The target is a bacterial protein of the carboxymuconolactone decarboxylase family. Its site is a helical surface that mixes hydrophobic side chains with polar and charged ones, and the binder is a 115-residue nanobody.

Target sequence: MEQALAQLLRLRVAQINNCSYCLLVHHAAARTADIPPSKIETLTAWWETHLFTEEERAALAYAEALTRAADATVNSRIQEAHDRMATHFTEDEILEIAAVVINMNIWTRLKLAEGAMPTTAPPV

Starting nanobody: QVQLQESGGGLVQAGGSLRLSCAVSGIIFELYWMYWYRQAPGKQRELVAIIISEDLALYADSAKGRFTISRDNTKNTVYLQMDNLKPEDTAVYYCNADNSFAEYWGQGTQVTVSS

A model of the two together, with the target as the first chain:
């Protein structure tokens, strides 16, 4: 899986979960992966711009659906998001993307539970 | 110092079996998802299997029904049991540990399946 896509998705998961520690780490990781600043700056509203490719838009929608799975209105549409992924990605690629998103959700929630409230930028 | 050390590769005839091991040190092993990847000559690295916990594993299509990933959290070791091997399984197999903040790779172990 491409590093740029993985970091884009991880950063989006950090934003949805409101994890400030994760935001600091994954903004730095996105820059290291050479994600353009304009994509980073508009990521919270990715559907309101043409800066993201159709593949990226499908993956972002999928990541949002997985991250918000506890919301019944979103949960009922996860298969729809998966069907959209299938137009761009193979089953193995979808598995890898799902793993990236779910793994990031687990660790973001661990950081929130830990109470990791940064006072300085954390080391990468 | 985080170290991932694969072992168990080698030459095997088609239809044979191998068991790969990856010994892990320098991390809290239970907190990491463990992965096996492989890379054949001239091809991109591809996912083989993921193990999240001792009871939860996921497989790429190429591995389903033939390969089994497992982990022993008391030994900080992940395994890949490969059965009914085919020449197309010939590759360098890599162990990977990932927690979304840090990612570690082993040096790889060669698996060669002769016809």
């Amino acid at each position: 899986m491409e590093q740029a896509l993985a970091q884009l998705l991880r950063l989006r998961v950090a934003q949805i979960n409101n994890c400030s520690y994760c935001l600091l780490v994954h903004h730095a990781a996105a820059r290291t992966a050479d994600i353009p600043p304009s994509k980073i700056e508009t990521l919270t509203a990715w559907w309101e711009t043409h800066l993201f490719t159709e593949e990226e838009r499908a993956a972002l929608a999928y990541a949002e659906a997985l991250t918000r799975a506890a919301d019944a209105t979103v949960n009922s549409r996860i298969q729809e998001a998966h069907d959209r992924m299938a137009t761009h990605f193979t089953e193995d690629e979808i598995l890898e993307i799902a793993a990236v998103v779910i793994n990031m959700n687990i660790w973001t929630r661990l950081k929130l539970a830990e109470g990791a409230m940064p006072t300085t930028a954390p080391p990468v | 110092q985080v170290q991932l050390q694969e072992s168990g590769g080698g030459l095997v005839q088609a239809g044979g079996s191998l068991r790969l091991s990856c010994a892990v040190s320098g991390i809290i092993f239970e907190l990491y998802w463990m992965y096996w990847y492989r890379q054949a000559p001239g091809k991109q690295r591809e996912l083989v299997a993921i193990i999240i916990s001792e009871d939860l594993a996921l497989y790429a299509d190429s591995a389903k029904g033939r390969f089994t990933i497992s982990r022993d959290n008391t030994k900080n070791t992940v395994y890949l049991q490969m059965d009914n091997l085919k020449p197309e399984d010939t590759a360098v197999y890599y162990c990977n540990a990932d927690n979304s903040f840090a990612e570690y790779w082993g040096q790889g172990t060669q698996v060669t399946v002769s016809s």

Residues are numbered sequentially along each chain, not by an antibody scheme. All structures and binding changes come from a computer model's assessment of each variant's interface, not from measurement. Each step makes one mutation in the parent sequence, meaning the best design so far.

## Step 1: S100->F

What is the expected effect of S100->F on binding? It is expected to diminish binding. In CDR3, S100 rests against target M104 and hydrogen-bonds to its backbone. With phenylalanine, the model cannot place the binder reliably, perhaps because this spot needs a small polar side chain. The parent sequence stands.

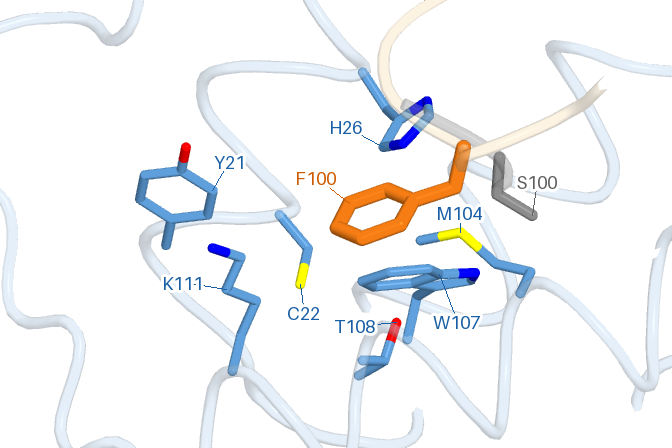
S100->F, with the old side chain gray, the new one orange, and target residues including H26, M104 and W107 blue. These views use one predicted model apiece and draw its polar contacts as dashes; a bond that most other predictions lack is treated as absent in the text.

## Step 2: N99->Q

Does N99->Q enhance binding to the target? No, predicted binding is about the same. Either amide at this CDR3 position lies against target W107. Binder S100 gains hydrogen bonds to target N103 and binder F101 reaches target M104, while binder D98 loses a hydrogen bond to target N103. The mutation is not kept.

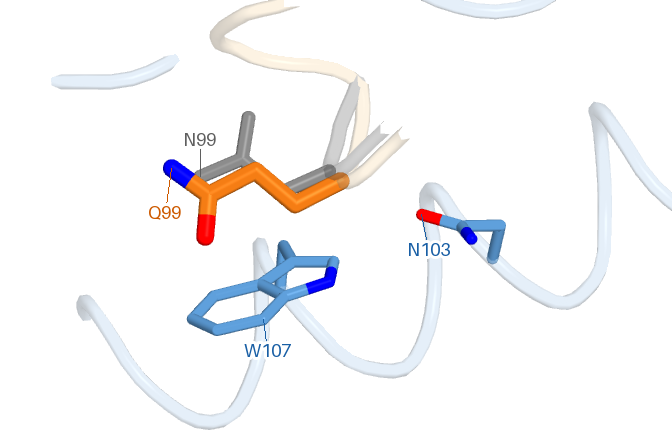
N99->Q beside target N103 and W107.

## Step 3: Y35->T

Is Y35->T favourable or unfavourable for binding? Unfavourable, the model predicts. Y35, in CDR1, only grazes target A99 and N103, yet threonine leaves the binding orientation uncertain. The large ring may fill space or support neighbouring binder residues. Tyrosine stays.

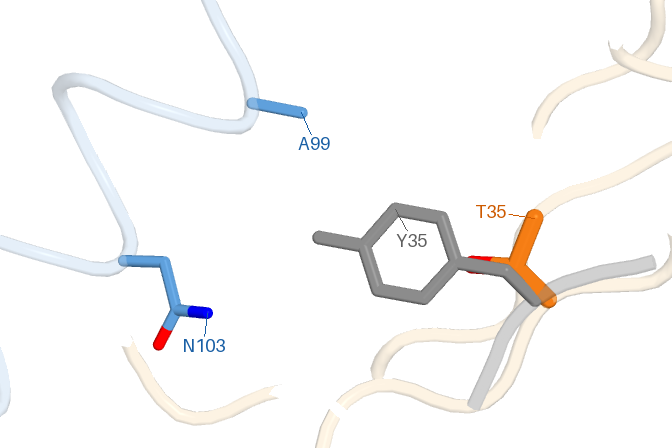
Y35->T near target A99 and N103.

## Step 4: S100->V

What does S100->V do to affinity? It reduces predicted affinity, so serine remains. Valine is much smaller than phenylalanine, but it too yields no dependable complex. Both lack serine's hydroxyl, suggesting that the hydrogen bond to the target M104 backbone matters, although crowding could also contribute.

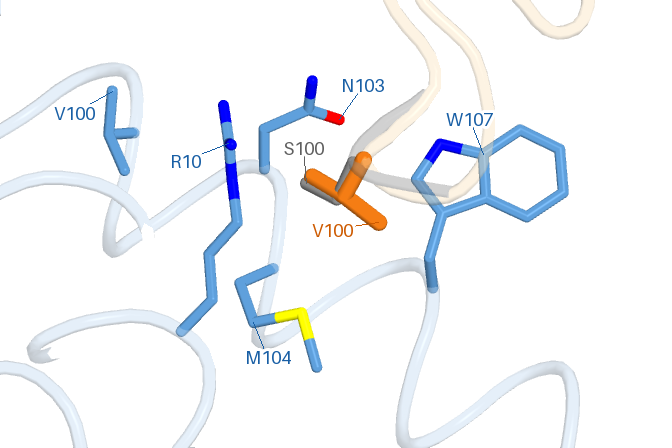
S100->V among target N103, M104 and W107.

## Step 5: D98->Q

In what direction, if any, would D98->Q move binding? Downward, by prediction. D98, in CDR3, forms a salt bridge with target R10 and hydrogen bonds with target N103. Neutral glutamine cannot supply that charge pairing, which may be why the variant finds no clear placement. The parent sequence is unchanged.

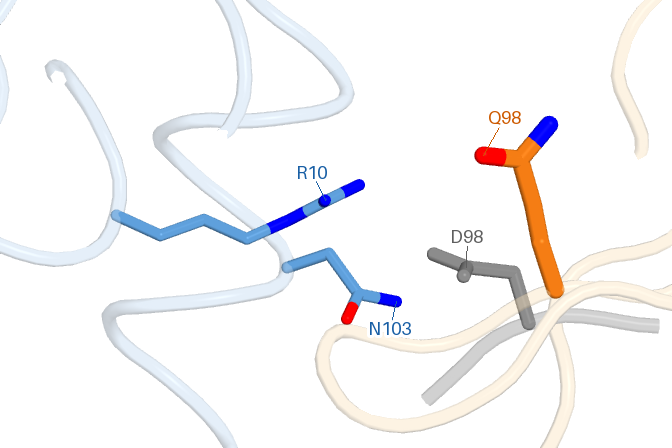
D98->Q with target R10 and N103.

## Step 6: W33->Y

How is W33->Y expected to affect binding? It is expected to weaken it. This CDR1 tryptophan spreads across target A99, I102, N103 and I106. Tyrosine gives no trustworthy arrangement, possibly because its hydroxyl suits this largely hydrophobic patch poorly. The mutation is dropped.

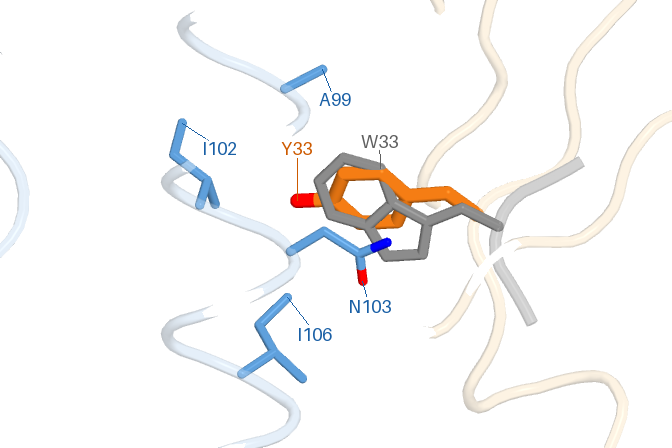
W33->Y facing target A99, I102, N103 and I106.

## Step 7: L58->T

Does the L58->T variant enhance binding? No, it reduces modelled binding. L58, in CDR2, makes a hydrophobic contact with target L95. Threonine is shorter and more polar, so it plausibly covers that leucine less well, though the complex is too uncertain to show this. Leucine is retained.

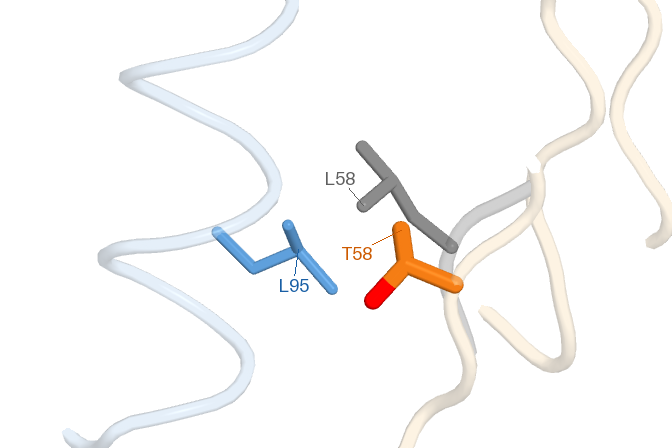
L58->T next to target L95.

## Step 8: Y35->V

Would Y35->V be favourable or unfavourable? It is predicted to be unfavourable and is set aside. Where tyrosine brushes target A99 and N103, valine leaves the binder without a settled position. Since polar threonine and nonpolar valine fare alike, lost size or shape is a likelier cause than polarity.

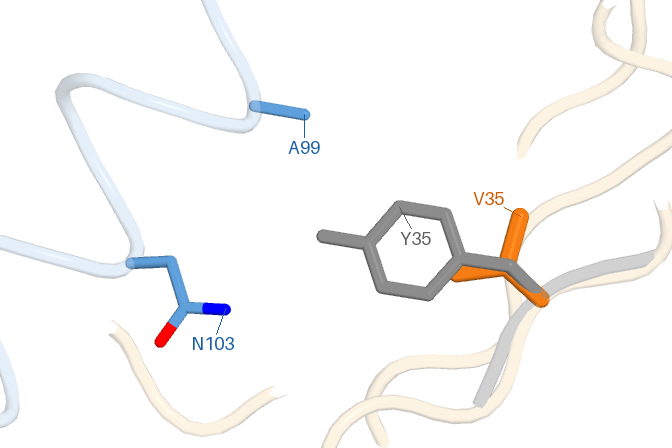
Y35->V laid onto the parent sequence's pose, with target A99 and N103.

## Step 9: L31->F

What does L31->F do to affinity for the target? It leaves computed affinity essentially alone. Both residues at this CDR1 position lean on target W107, while binder F101 loses touch with target C22. A larger hydrophobic group seems to add nothing here, and the parent sequence stands.

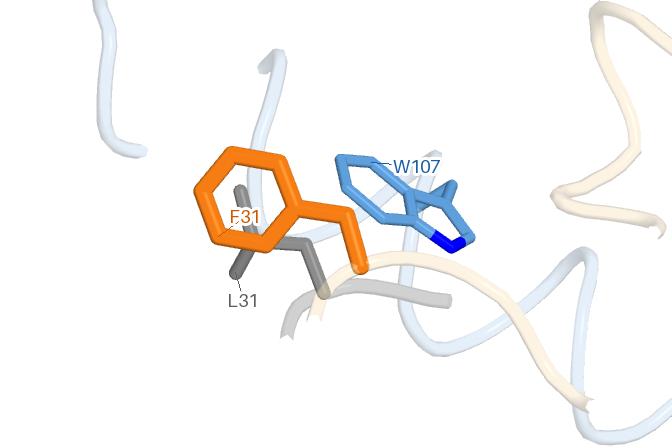
L31->F alongside target W107.

## Step 10: E54->I

Which way, if any, would E54->I move binding? Predicted binding stays about where it is. Neither glutamate nor isoleucine at this CDR2 position touches the target consistently, which probably explains why removing the charge matters so little. The mutation is not carried forward.

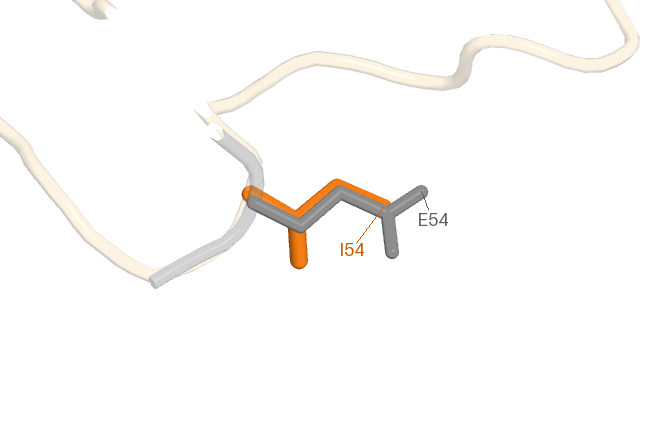
E54->I, with no target residue close enough to draw.

## Step 11: Y59->W

What effect is Y59->W expected to have? It is expected to diminish binding. Y59, in CDR2, makes only glancing contact with target L95, and the tryptophan variant cannot be positioned with confidence. So slight a contact does not explain the loss. Tyrosine remains.

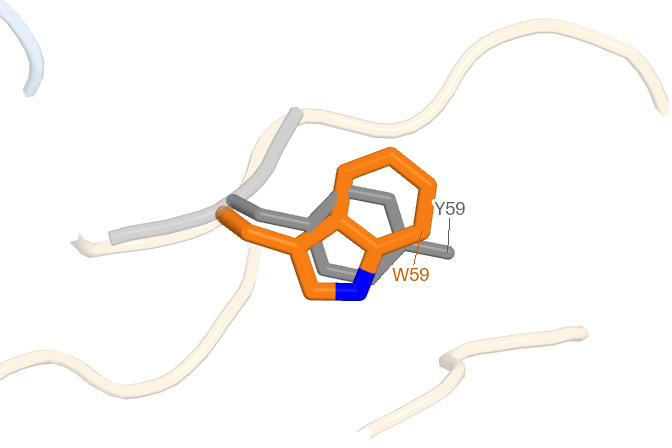
Y59->W, with no target residue within drawing range.

## Step 12: Y35->W

Does Y35->W enhance binding? Yes, it greatly enhances predicted binding. Tyrosine only skims target A99 and N103, whereas tryptophan packs against target A99 and V100. Its larger ring system appears to bridge the gap to these small hydrophobic residues. The backbone of binder S100 also gains a hydrogen bond to target H26, while binder D98 loses one to target N103. This variant becomes the parent sequence.

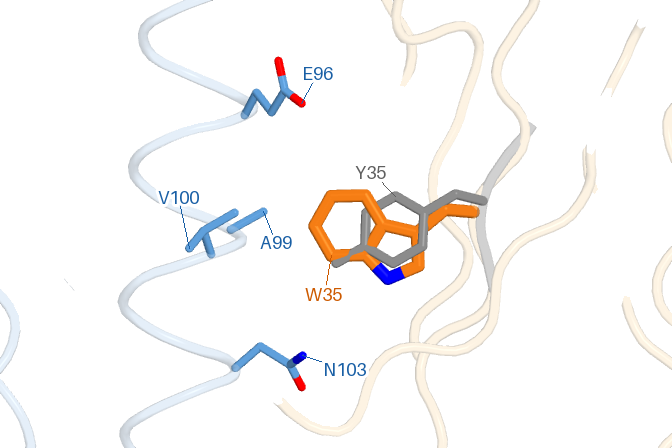
Y35->W with target E96, A99, V100 and N103.

## Step 13: L31->D

Is L31->D favourable or unfavourable for binding? Favourable, in the prediction. Aspartate sits against target W107 as leucine does, so this contact alone does not explain the gain. Elsewhere, binder E103 acquires a hydrogen bond to target Q3, which may contribute. D31 joins W35 in the parent sequence.

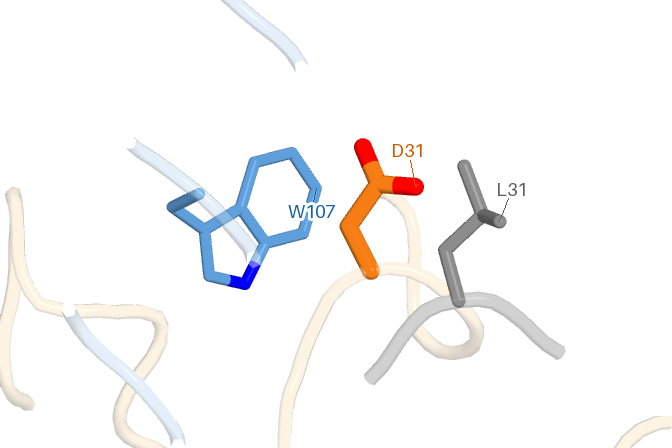
L31->D beside target W107.

## Step 14: W33->F

What does W33->F do to affinity? It leaves modelled affinity much the same. Phenylalanine keeps the contacts with target N103 and I106 but gives up A99 and I102, while binder D98 regains a hydrogen bond to target N103. A smaller nonpolar ring thus seems tolerable. The contrast with tyrosine could reflect either its hydroxyl or the changed parent sequence. W33 stays.

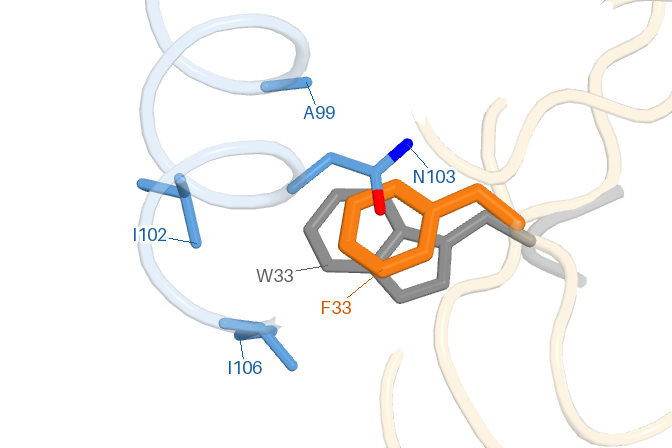
W33->F facing target A99, I102, N103 and I106.

## Step 15: E103->Q

In what direction, if any, would E103->Q move binding? Upward, the model predicts. This CDR3 residue trades its hydrogen bond to target Q3 for packing against target R10. Binder S100 gains hydrogen bonds to target N103, including its backbone, and a contact with target W107. Removing the charge may let the loop settle more snugly. Q103 enters the parent sequence.

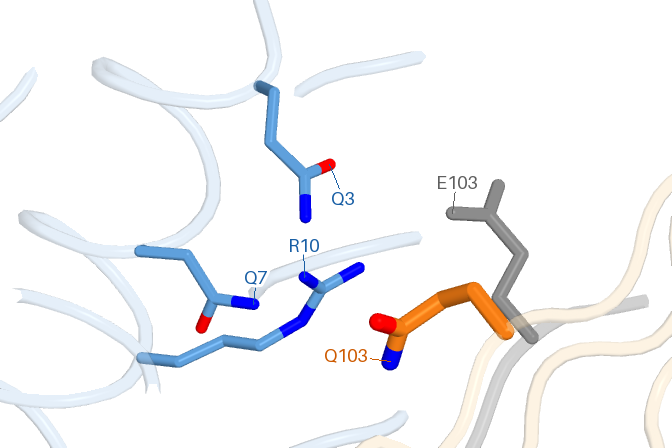
E103->Q near target Q3, Q7 and R10.

## Step 16: W35->V

What is the expected effect of W35->V? It is expected to diminish binding sharply. Valine loses the packing against target A99 and V100 and makes no lasting contact in its place. Binder S100 also loses its hydrogen bonds to target H26 and N103, suggesting that the large ring helps seat CDR3. Tryptophan is kept.

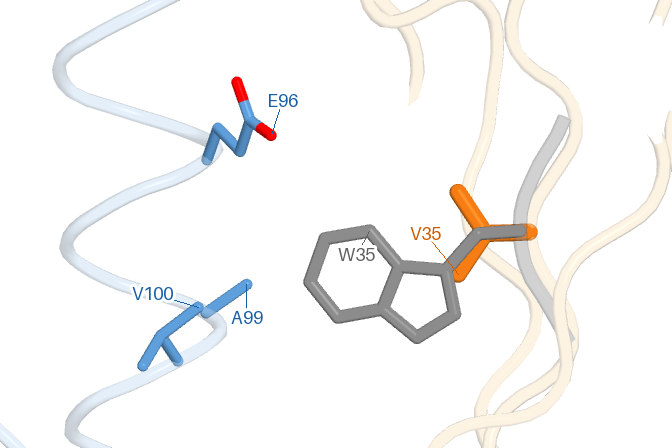
W35->V with target E96, A99 and V100.

## Step 17: D98->Y

Does D98->Y enhance binding to the target? No, it reduces predicted binding. Tyrosine touches target R10 and N103 and hydrogen-bonds to the arginine, but the salt bridge is gone. Binder W35 shifts from target V100 to E96, binder L47 loses target E96, and the binder S100 backbone switches its hydrogen bond from target H26 to N103. As with glutamine, the missing charge is a likely cause. Aspartate stays.

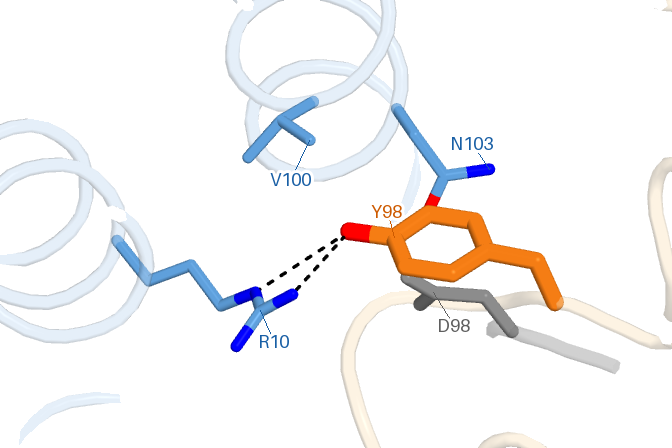
D98->Y among target R10, V100 and N103.

## What this target wants

The best design carries L31->D + Y35->W + E103->Q. It has a confidently modelled interface and is predicted to bind far better than the starting nanobody.

Final sequence: QVQLQESGGGLVQAGGSLRLSCAVSGIIFEDYWMWWYRQAPGKQRELVAIIISEDLALYADSAKGRFTISRDNTKNTVYLQMDNLKPEDTAVYYCNADNSFAQYWGQGTQVTVSS

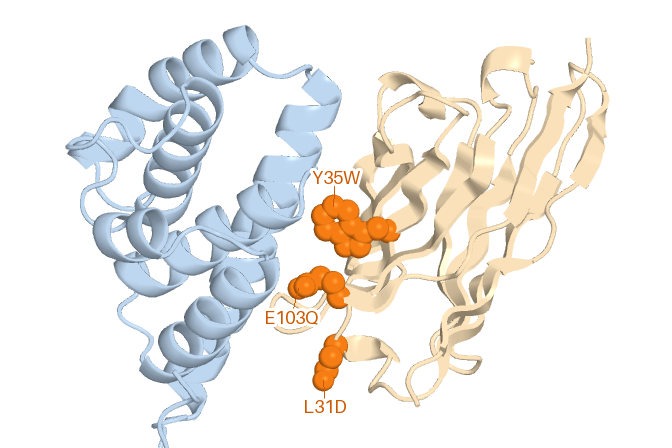
The final complex, with the target pale blue, the binder pale orange and the mutated side chains as orange spheres.

The predictions favour a hydrophobic centre, above all tryptophan at binder position 35 against target A99 and V100. Beside it, position 33 accepts tryptophan or phenylalanine over target N103 and I106, and binder L47 and L58 cover target L95. Binder F101 contacts target Y21, C22, V25, H26, W107 and K111, and binder Y37 hydrogen-bonds to target E96, though neither position is tested by mutation.

Around this centre, they favour specific polar residues on the binder: aspartate at 98 to pair with target R10, serine at 100 to hydrogen-bond to the target backbone, glutamine over glutamate at 103, and aspartate over leucine at 31.

They disfavour small branched residues at binder position 35, hydrophobic replacements at 100 and loss of the charge at 98. W33->Y, L58->T and Y59->W also look best avoided, although each is tried only in the starting nanobody.